Substitutions in a nanobody modelled against the Excise protein of Bippervirus

The starting design was a nanobody of 112 residues, modelled against Excise from Bippervirus; the target chain used here may be only one domain of that protein. The binder sat across a helical face of the target and the loop beside it, touching both with all three of its CDRs and with two framework residues. Its structure and every outcome below were computed, not measured: no experiment has tested these effects, and they stand as a model's predictions.

Target sequence: MTDTTATTSDPPEPELTARQAAAEFGVPQRVFQYAAQRGLIPNRRVGNAYLLNRSGCAAYATAYRSRRRDRAAS
Starting binder sequence: EVQLVESGGGLVQAGGSLRLSCVASGITLRNSVNAWYRQPPGNERDWVATIALDYIFYADSVKGRFTVSRDNAKNTLYLQMNSLEPEDTATYYCWDDDYKIWGQGTLVTVSS

Co-folded model of the target and the binder:
């Protein structure tokens, strides 16, 4: 079954706080907090903080930067 | 005018399949972050899936059964739903994260 576009994984993904994601991917911390609040990045809450799936942060950050570049180019 | 229009919902028997479409007007879906959400009757709107560039994430409850795709030439987001169960009954909404807009929703009812 190679037609599925989603990657299936058994091991849990590393998790990042919004601050850690911002540091790693160079995107403002508030952007990751927003994405977590909306469910756009897989996440869970621990106390008052979000723990976000690292792969999700990477993909979201890449799309965020691409939107800025495409908007400027058009 | 910027809008998203969902279609493809309907009544289907358990085990069946449906494909939902979300056609965008006034915006370009390419390179945007798009998502599907669903709102079961009497419940809150739940996240279903996200597509960001070539990367796609699914809620655990739909992994392996639902597939998101995007056709940039038709400016359309798709949700292929297979192996449907009564618990999938909901109004399905598409979302564009660049413009922060929802579609009107399309109702999916899965009967046993």
């Amino acid at each position: 079954m190679t037609d599925t576009t989603a990657t299936t994984s058994d091991p849990p993904e590393p998790e990042l706080t919004a601050r850690q994601a911002a540091a790693e991917f160079g995107v403002p911390q508030r952007v990751f907090q927003y994405a977590a609040q909306r469910g756009l990045i897989p996440n869970r809450r621990v106390g008052n903080a979000y723990l976000l799936n690292r792969s999700g942060c990477a993909a979201y950050a890449t799309a965020y930067r691409s939107r800025r570049r495409d908007r400027a180019a058009s | 005018e910027v809008q998203l229009v969902e279609s493809g919902g309907g009544l289907v028997q358990a085990g069946g399949s449906l494909r939902l479409s979300c056609v965008a007007s006034g915006i370009t879906l390419r390179n945007s972050v798009n998502a599907w959400y669903r709102q079961p009757p009497g419940n809150e709107r739940d996240w279903v899936a996200t597509i960001a560039l070539d990367y796609i994430f699914y809620a655990d409850s739909v992994k392996g059964r639902f597939t998101v795709s995007r056709d940039n030439a038709k400016n359309t987001l798709y949700l292929q739903m297979n192996s449907l169960e009564p618990e999938d009954t909901a109004t399905y909404y598409c979302w564009d994260d660049d413009y922060k807009i929802w579609g009107q929703g399309t109702l999916v009812t899965v009967s046993s």

On the target, the surface in question consists of helical residues from Tyr34 to Arg38 and from Gly56 to Arg67, joined by the loop Gly39 to Pro42. In the starting pose, the binder's CDR3 lay along the helices: Asp97 hydrogen-bonded to the target's Tyr34 and Tyr60 and paired with its Arg67, while Asp98 formed a salt bridge with Arg71. The binder's CDR2 covered the loop and the start of the second helix, with Phe57 against Pro42 and Gly56, Tyr55 against Ser55 and Ala59, and Leu53 against Thr62. Val33 of CDR1 rested on Tyr60. From the framework, Tyr37 and Trp47 hydrogen-bonded to the target's backbone at Arg38 and Gly39, and Thr50 of CDR2 did the same at Leu40. Each round below changed two binder residues at once, starting from the parent sequence, meaning the best design so far.

The first round tried Asn31Gln + Phe57Gln. My guess is that Asn31Gln + Phe57Gln weakens binding severely. Asn31, in CDR1, had only a marginal contact with Ala63 and Arg67 of the target, whereas Phe57 was buried against Pro42 and Gly56. The model found no dependable placement for the variant, so its new contacts cannot be read. One plausible reason is that a polar glutamine suits the nonpolar surface of Pro42 less well than an aromatic ring. The starting design remained the parent sequence.

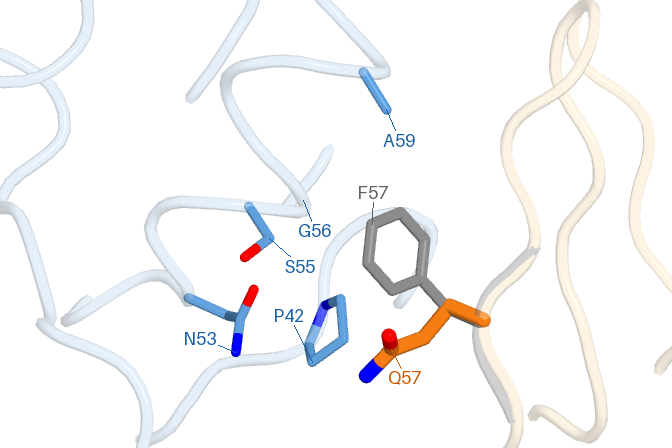
Close-up of Phe57Gln laid onto the earlier design's pose, with the old side chain in gray, the new one in orange and target residues including Pro42, Gly56 and Ala59 in blue. The close-ups each come from a single predicted structure, whose polar contacts are dashed; the description keeps to bonds found in a majority of the models.

The next round tried Phe57Tyr + Asp98Ser. Within the binder, the Phe57Tyr + Asp98Ser change is predicted to increase its affinity for the target. Tyr57 kept its packing on Pro42, added Leu40 and Ile41, and hydrogen-bonded to the target's backbone at those two loop residues. In CDR3, Ser98 still lay against Arg67 but gave up the salt bridge that Asp98 had made with Arg71. Tyrosine's hydroxyl, which phenylalanine lacks, probably helped by reaching the loop's backbone, though the two changes were not separated. Both were carried forward in the new parent sequence.

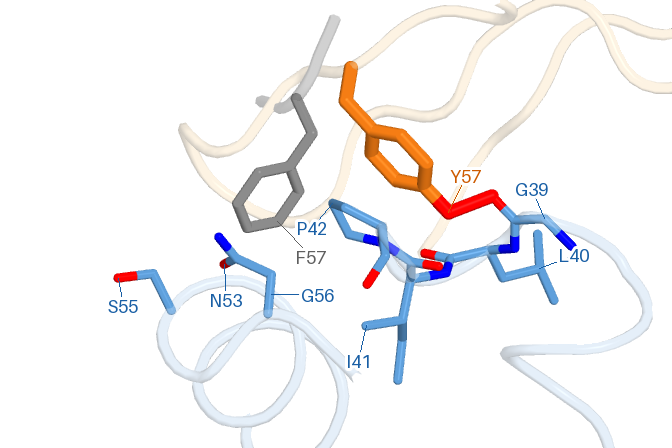
Close-up of Phe57Tyr, with target residues Gly39, Leu40, Ile41 and Pro42 among those drawn.

Then came Leu53His + Asp97Tyr. If the binder takes on Leu53His + Asp97Tyr, its engagement with the target will likely be badly impaired. Leu53 had packed on Ala59 and Thr62 of the target, and Asp97 had hydrogen-bonded to Tyr34 and Tyr60 while touching Leu40. No reliable pose emerged for the variant. Tyrosine is far bulkier than aspartate and carries no charge, so it may not have fitted a site that had held a small acid. The parent sequence did not change.

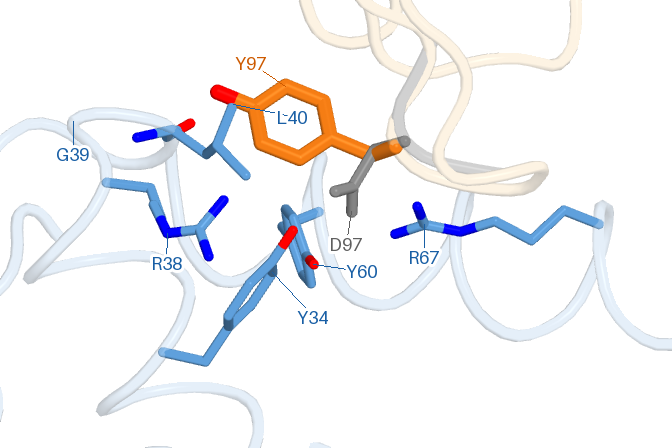
Close-up of Asp97Tyr laid onto the earlier design's pose, with target residues Tyr34, Leu40, Tyr60 and Arg67 among those drawn.

The following round paired Leu53Ile + Tyr99Asp. Leu53Ile + Tyr99Asp appears to improve predicted binding to the target. Ile53 held the contacts of Leu53 with Ala59 and Thr62 and added Ala63. Tyr99, in CDR3, had only grazed Arg71, while Asp99 formed a salt bridge with Arg67. Opposite charges offer a likely reason for the gain, although the isoleucine may have contributed too. This pair joined the parent sequence, which now carried Ile53, Tyr57, Ser98 and Asp99.

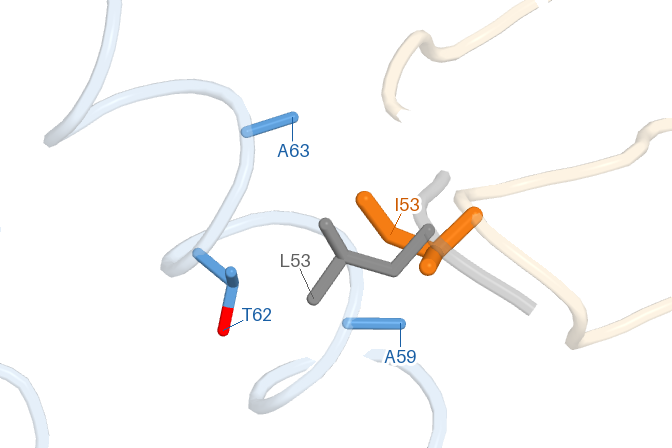
Close-up of Leu53Ile, with target residues Ala59, Thr62 and Ala63 drawn.

Tyr57Ile + Ser98Asp was tried next. My guess is that Tyr57Ile + Ser98Asp weakens binding by a wide margin. Ile57 still packed on Ile41 and Pro42 of the target but lost every hydrogen bond that Tyr57 had made to the loop's backbone. Asp98 gained a salt bridge with Arg67, and Tyr55 picked up a hydrogen bond to the backbone of Leu40. Isoleucine has no polar group with which to replace the tyrosine's bonds, and that loss may have outweighed the gains. The parent sequence stood.

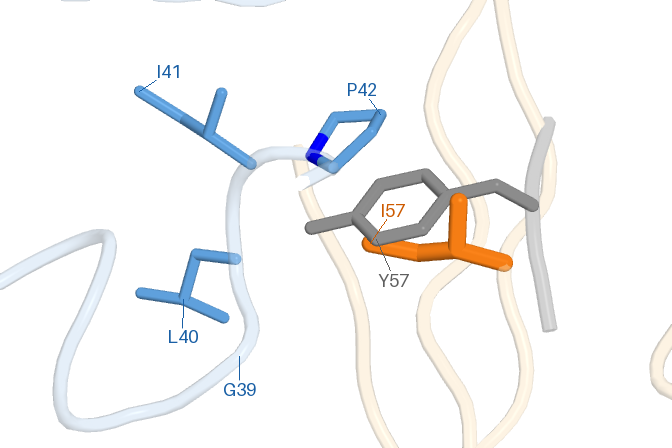
Close-up of Tyr57Ile, with target residues Gly39, Leu40, Ile41 and Pro42 drawn.

Another round changed two CDR3 residues, Trp95Phe + Asp97Asn. Within the binder, the Trp95Phe + Asp97Asn change is predicted to decrease its affinity for the target sharply. Trp95 had been at the edge of contact with Tyr34, Arg38 and Leu40, and Phe95 kept no lasting contact. Asn97 still packed on Leu40 and hydrogen-bonded to Tyr60, but no longer to Tyr34. Asparagine is close to aspartate in size but neutral, so the missing charge may matter here. Neither substitution was kept.

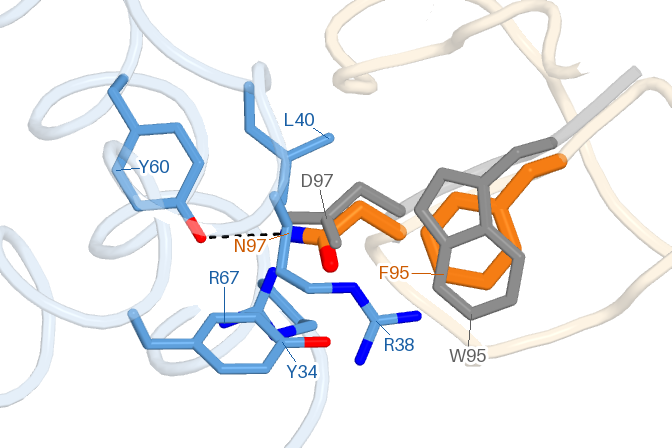
Close-up of Trp95Phe and Asp97Asn, with target residues Tyr34, Arg38, Leu40, Tyr60 and Arg67 drawn.

Val33Met + Ile53Tyr followed. If the binder takes on Val33Met + Ile53Tyr, its engagement with the target will likely be strongly impaired. In the parent sequence, Val33 of CDR1 packed on Leu40 and Tyr60 of the target, and Ile53 of CDR2 on Ala59, Thr62 and Ala63. The modelled variant had no pose firm enough to yield contacts. Both replacements are larger than the residues they displaced, so crowding is a reasonable suspicion. The parent sequence was retained.

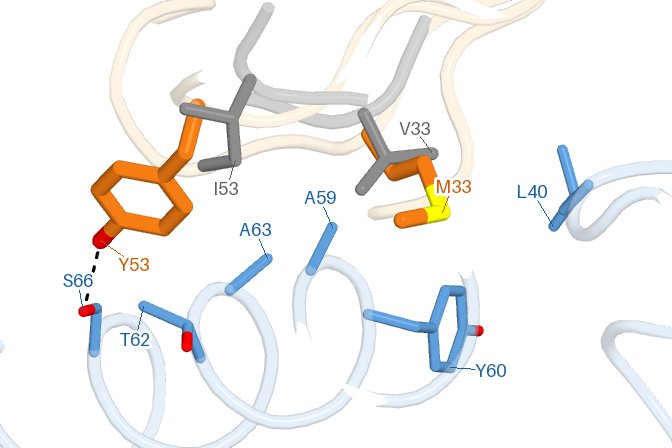
Close-up of Val33Met and Ile53Tyr, with target residues Leu40, Ala59, Tyr60, Thr62 and Ala63 among those drawn.

The round after that tested Tyr57Ala + Lys100Leu. Tyr57Ala + Lys100Leu appears to impair predicted binding to the target severely. Tyr57 had contacted the loop from Gly39 to Pro42 and hydrogen-bonded to its backbone; Lys100, in CDR3, had only brushed Tyr34. The variant's placement was too uncertain to interpret. Alanine has neither the ring nor the hydroxyl of tyrosine, which probably left the loop poorly covered. The design went back to its parent sequence.

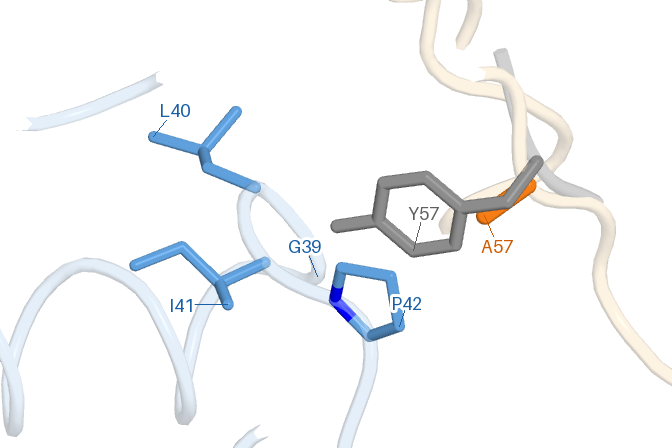
Close-up of Tyr57Ala laid onto the earlier design's pose, with target residues Gly39, Leu40, Ile41 and Pro42 drawn.

Tyr55Phe + Asp99Ile was next. My guess is that Tyr55Phe + Asp99Ile weakens binding considerably. Phe55 kept the packing of Tyr55 on Pro42, Ser55 and Gly56 and added Ala59, but lost the hydrogen bond to the target's Asn53. Ile99 had no stable contact where Asp99 had paired with Arg67, although the neighboring Asp97 took up a salt bridge with that arginine. An uncharged side chain cannot replace the ionic contact at position 99, which may account for part of the drop. The parent sequence stayed in place.

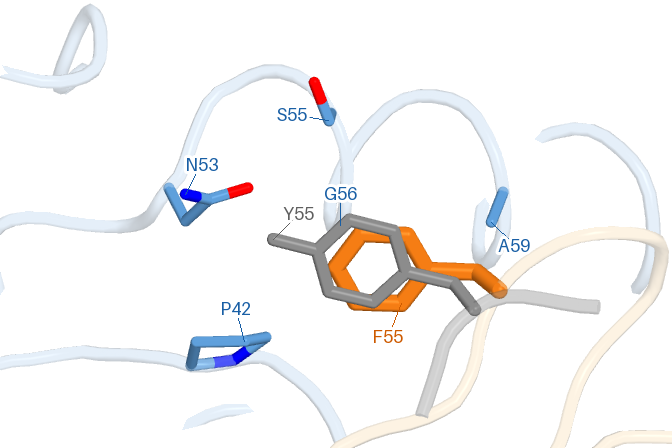
Close-up of Tyr55Phe, with target residues Pro42, Asn53, Ser55, Gly56 and Ala59 drawn.

A further round combined Asn31Leu + Asp99Leu. Within the binder, the Asn31Leu + Asp99Leu change is predicted to decrease its affinity for the target, a plain loss. Leu31 made the same faint contact with Ala63 as Asn31 had. Leu99 lost the salt bridge with Arg67, and again Asp97 formed one in its place. Since little changed at position 31, the loss of charge at position 99 is the likelier cause, but the pair was not split. Neither leucine was carried forward.

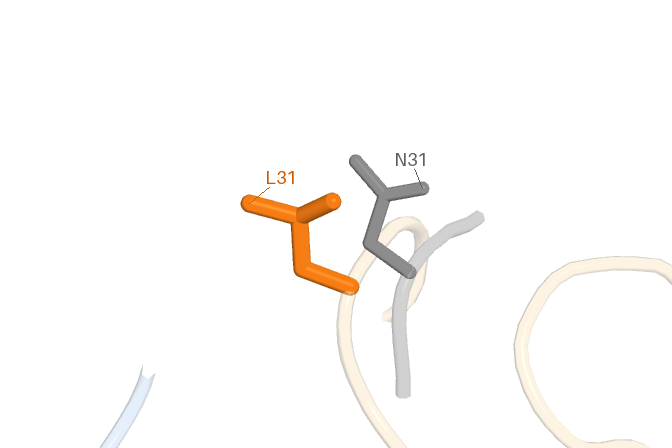
Close-up of Asn31Leu, where no target residue is close enough to be drawn.

Val33Asp + Ile53Thr came next. If the binder takes on Val33Asp + Ile53Thr, its engagement with the target will likely be greatly impaired. Val33 had rested on Leu40 and Tyr60 of the target, and Ile53 on Ala59, Thr62 and Ala63. The model gave no trustworthy arrangement for the new side chains. Both substitutions put more polar groups into largely nonpolar contacts, and that mismatch could explain the result. The parent sequence continued as before.

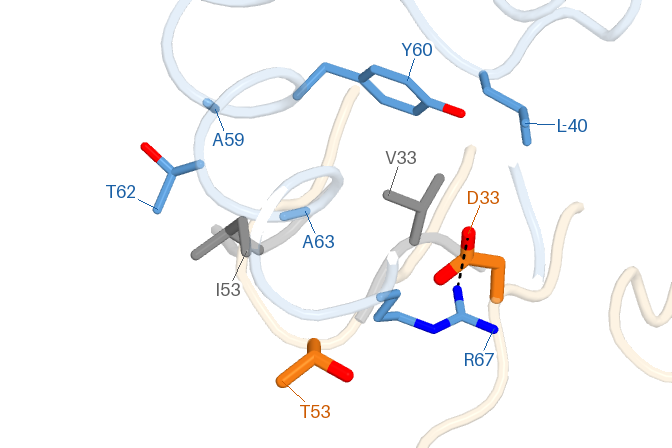
Close-up of Val33Asp and Ile53Thr, with target residues Leu40, Ala59, Tyr60, Thr62, Ala63 and Arg67 drawn.

The next pair, Asp97Val + Lys100Val, again lay in CDR3. Asp97Val + Lys100Val appears to impair predicted binding to the target, to a clear degree. The binder shifted in its pose. Val97 packed on Tyr60, Ala63, Tyr64 and Arg67 of the target, and Val100 reached Arg71, while Thr28 (through its backbone) and Ser32 gained hydrogen bonds to Arg67. Even so, the hydrogen bonds from Asp97 to Tyr34 and Tyr60 were gone. Valine cannot make them, and the added packing seems not to have compensated. The parent sequence was unchanged.

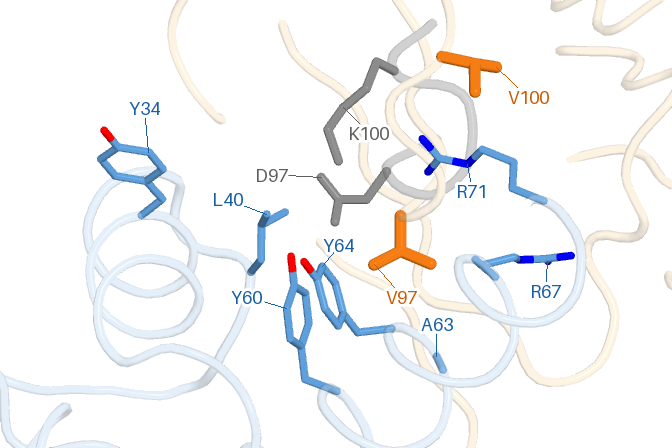
Close-up of Asp97Val and Lys100Val, with target residues Tyr34, Leu40, Tyr60, Ala63, Tyr64, Arg67 and Arg71 drawn.

Asp97Phe + Asp99Glu was then examined. My guess is that Asp97Phe + Asp99Glu weakens binding heavily. Asp97 had bonded to Tyr34 and Tyr60 of the target, and Asp99 had paired with Arg67. No pose could be relied on for the variant. Glutamate keeps the negative charge of aspartate on a longer side chain, so the large, nonpolar phenylalanine seems the greater disruption, although this round cannot prove it. Both changes were dropped.

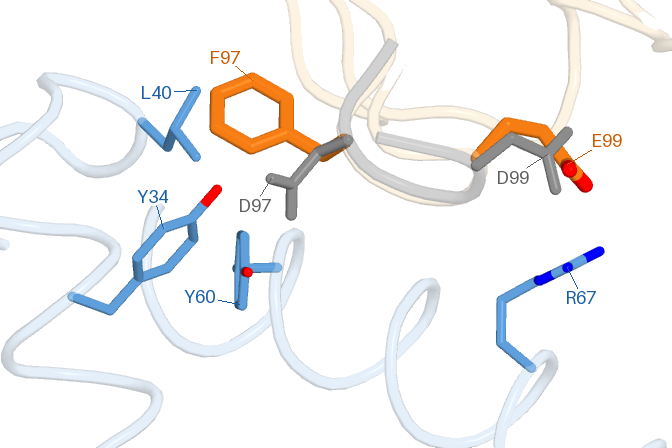
Close-up of Asp97Phe and Asp99Glu laid onto the earlier design's pose, with target residues Tyr34, Leu40, Tyr60 and Arg67 drawn.

Two CDR2 residues changed in the following round, Ile53Met + Tyr57Arg. Within the binder, the Ile53Met + Tyr57Arg change is predicted to decrease its affinity for the target markedly. Met53 had no lasting contact where Ile53 had packed on Ala59, Thr62 and Ala63. Arg57 touched only Pro42 and made none of the hydrogen bonds of Tyr57, and the binder's pose moved. Arginine is flexible and charged, so it may be a poor stand-in for an aromatic ring on this loop. The parent sequence was kept.

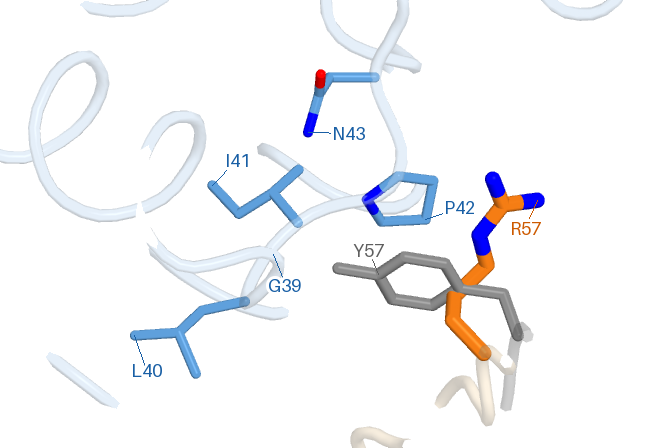
Close-up of Tyr57Arg, with target residues Gly39, Leu40, Ile41, Pro42 and Asn43 drawn.

Tyr57Phe + Asp99Gly was the next pair. If the binder takes on Tyr57Phe + Asp99Gly, its engagement with the target will likely be impaired, plainly but not drastically. Phe57 still packed on Ile41 and Pro42 of the target but made no hydrogen bonds to the loop. Gly99, without a side chain, lost the salt bridge with Arg67. Each change removed a polar contact, and either loss could have contributed. The parent sequence was not replaced.

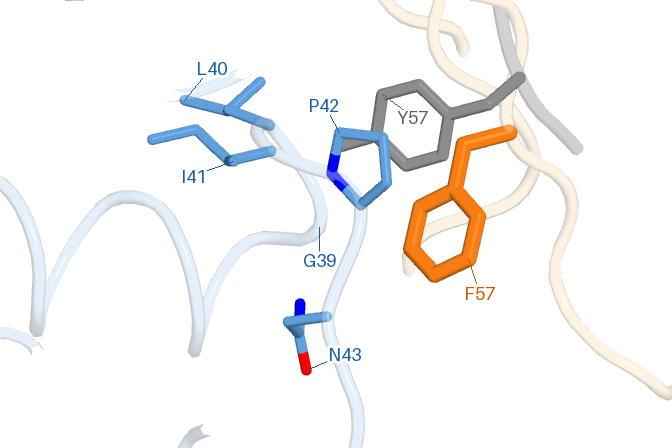
Close-up of Tyr57Phe, with target residues Gly39, Leu40, Ile41, Pro42 and Asn43 drawn.

Asp97Trp + Ser98Gln followed in CDR3. Asp97Trp + Ser98Gln appears to impair predicted binding to the target profoundly. Asp97 had bonded to Tyr34 and Tyr60, and Ser98 had lain against Arg67. The variant's pose was unresolved. Tryptophan is the largest side chain and has no charge, so it probably could not take over the role of a compact acid. The parent sequence went on without either change.

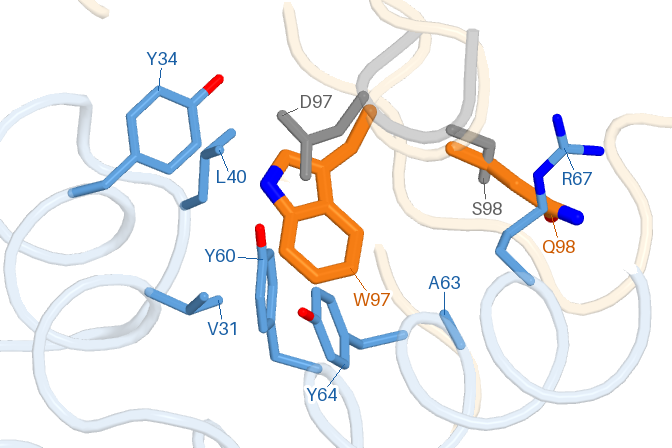
Close-up of Asp97Trp and Ser98Gln laid onto the earlier design's pose, with target residues including Tyr34, Leu40, Tyr60 and Arg67 drawn.

The round that came next tried Ala35Pro + Lys100Ala. My guess is that Ala35Pro + Lys100Ala weakens binding to a large extent. Pro35, in CDR1, packed on the target's Leu40 more firmly than Ala35 had, Ala100 lost a slight contact with Tyr34, and Asp97 gained a salt bridge with Arg67. These contacts do not explain so large a drop. Proline restricts the backbone, which may have disturbed the binder itself. The parent sequence was left intact.

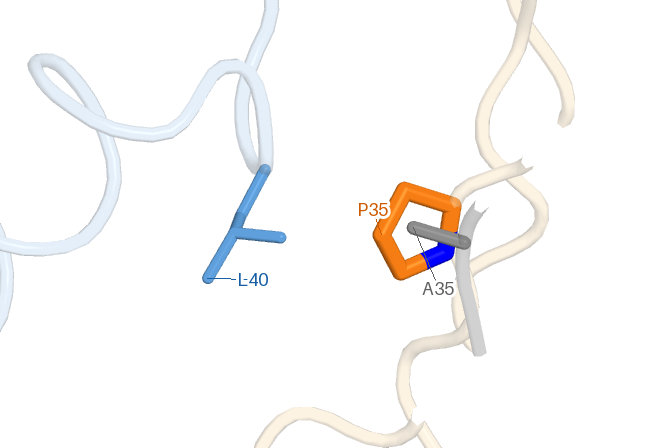
Close-up of Ala35Pro, with target residue Leu40 drawn.

Tyr57Phe + Ser98Asp was tested after that. Within the binder, the Tyr57Phe + Ser98Asp change is predicted to decrease its affinity for the target substantially. Phe57 packed on Pro42 and Gly56 but lost the hydrogen bonds to the loop, and in a shifted pose Thr50 also lost its bond to the backbone of Gly39. Asp98 gained a salt bridge with Arg67. The missing hydroxyl at position 57 is a likely part of the cause, and the new ionic pair did not rescue the design. The parent sequence remained.

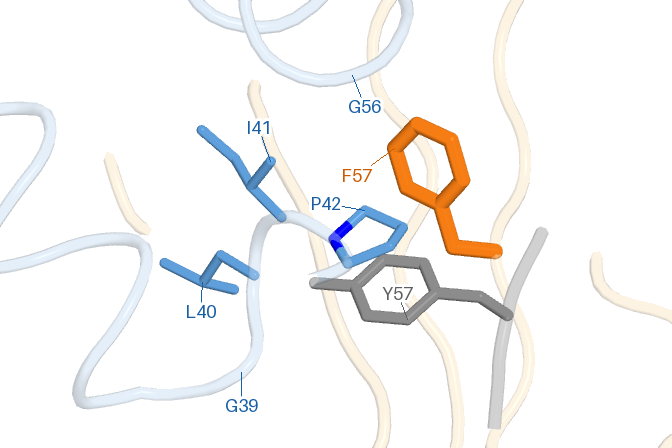
Close-up of Tyr57Phe, with target residues Gly39, Leu40, Ile41, Pro42 and Gly56 drawn.

Another round brought Asp54Gly + Ser98Leu. If the binder takes on Asp54Gly + Ser98Leu, its engagement with the target will likely be enhanced. Position 54, in CDR2, had no steady contact with the target before or after. Leu98 packed on Ala63 as well as Arg67, where Ser98 had reached only the arginine. The pose shifted, and Tyr55 exchanged its hydrogen bond to Asn53 for one to the backbone of Leu40, with added packing on Leu40 and Ile41. Leucine's larger nonpolar surface may have helped, but the glycine's share is unknown. Both substitutions entered the parent sequence.

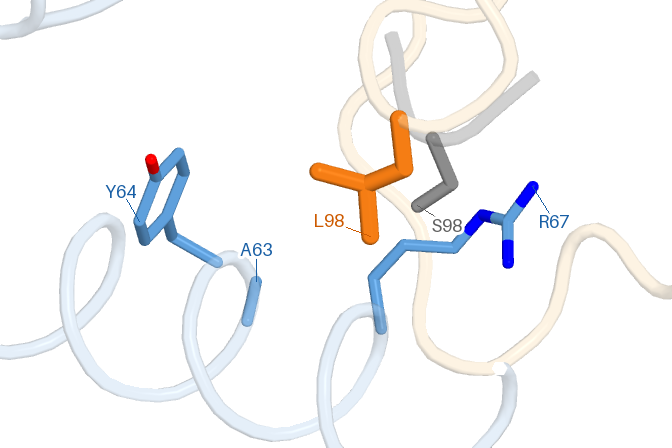
Close-up of Ser98Leu, with target residues Ala63, Tyr64 and Arg67 drawn.

That parent sequence was the best design overall, and it is predicted to bind far more strongly than the starting one. It differs from the start by Leu53Ile, Asp54Gly, Phe57Tyr, Asp98Leu and Tyr99Asp.

Final binder sequence: EVQLVESGGGLVQAGGSLRLSCVASGITLRNSVNAWYRQPPGNERDWVATIAIGYIYYADSVKGRFTVSRDNAKNTLYLQMNSLEPEDTATYYCWDDLDKIWGQGTLVTVSS

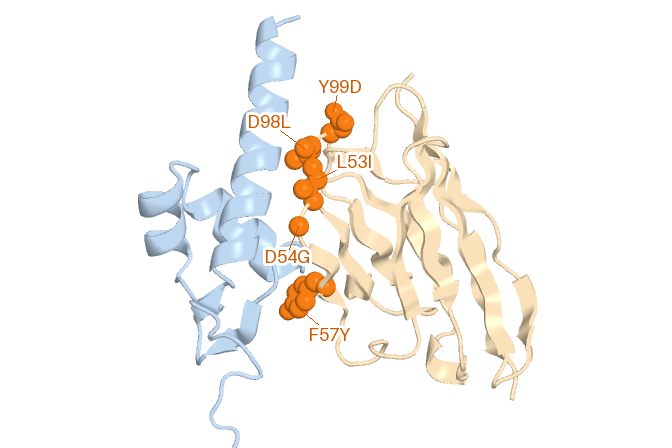
The whole final complex, with the target in pale blue, the binder in pale orange and the side chains that differ from the start shown as orange spheres.

Taken together, the predictions favor a binder that covers the target's loop from Gly39 to Pro42 with tyrosines and meets its helices with a mix of acidic and nonpolar side chains. Binder position 57 favors tyrosine, which offers both a ring and a hydroxyl; phenylalanine, isoleucine, alanine, arginine and glutamine all appeared in designs that fared worse than their parent. Position 55 also seems best as tyrosine, though its one test came with a change at position 99.

In CDR3, position 97 favors aspartate, which bonds to the target's Tyr34 and Tyr60. Asparagine, valine and three aromatic residues all lost there, each alongside another change. Position 99 favors aspartate facing Arg67, and uncharged replacements did worse. Position 98 favored leucine over serine in the last comparison, while aspartate there twice failed to help despite its salt bridge, both times with Tyr57 also altered. A new ionic contact is therefore no guarantee of a gain.

Smaller nonpolar residues suit positions 33 and 53, where valine and isoleucine pack on the helices; bulkier or more polar replacements came with losses, always in pairs. Proline at position 35 is best avoided. Positions 31 and 100 touched the target only lightly, and their own effects remain unresolved. Tyr37, Trp47 and Thr50 hold the target's backbone in the final model, but they were never varied, so their importance is inferred from contacts alone.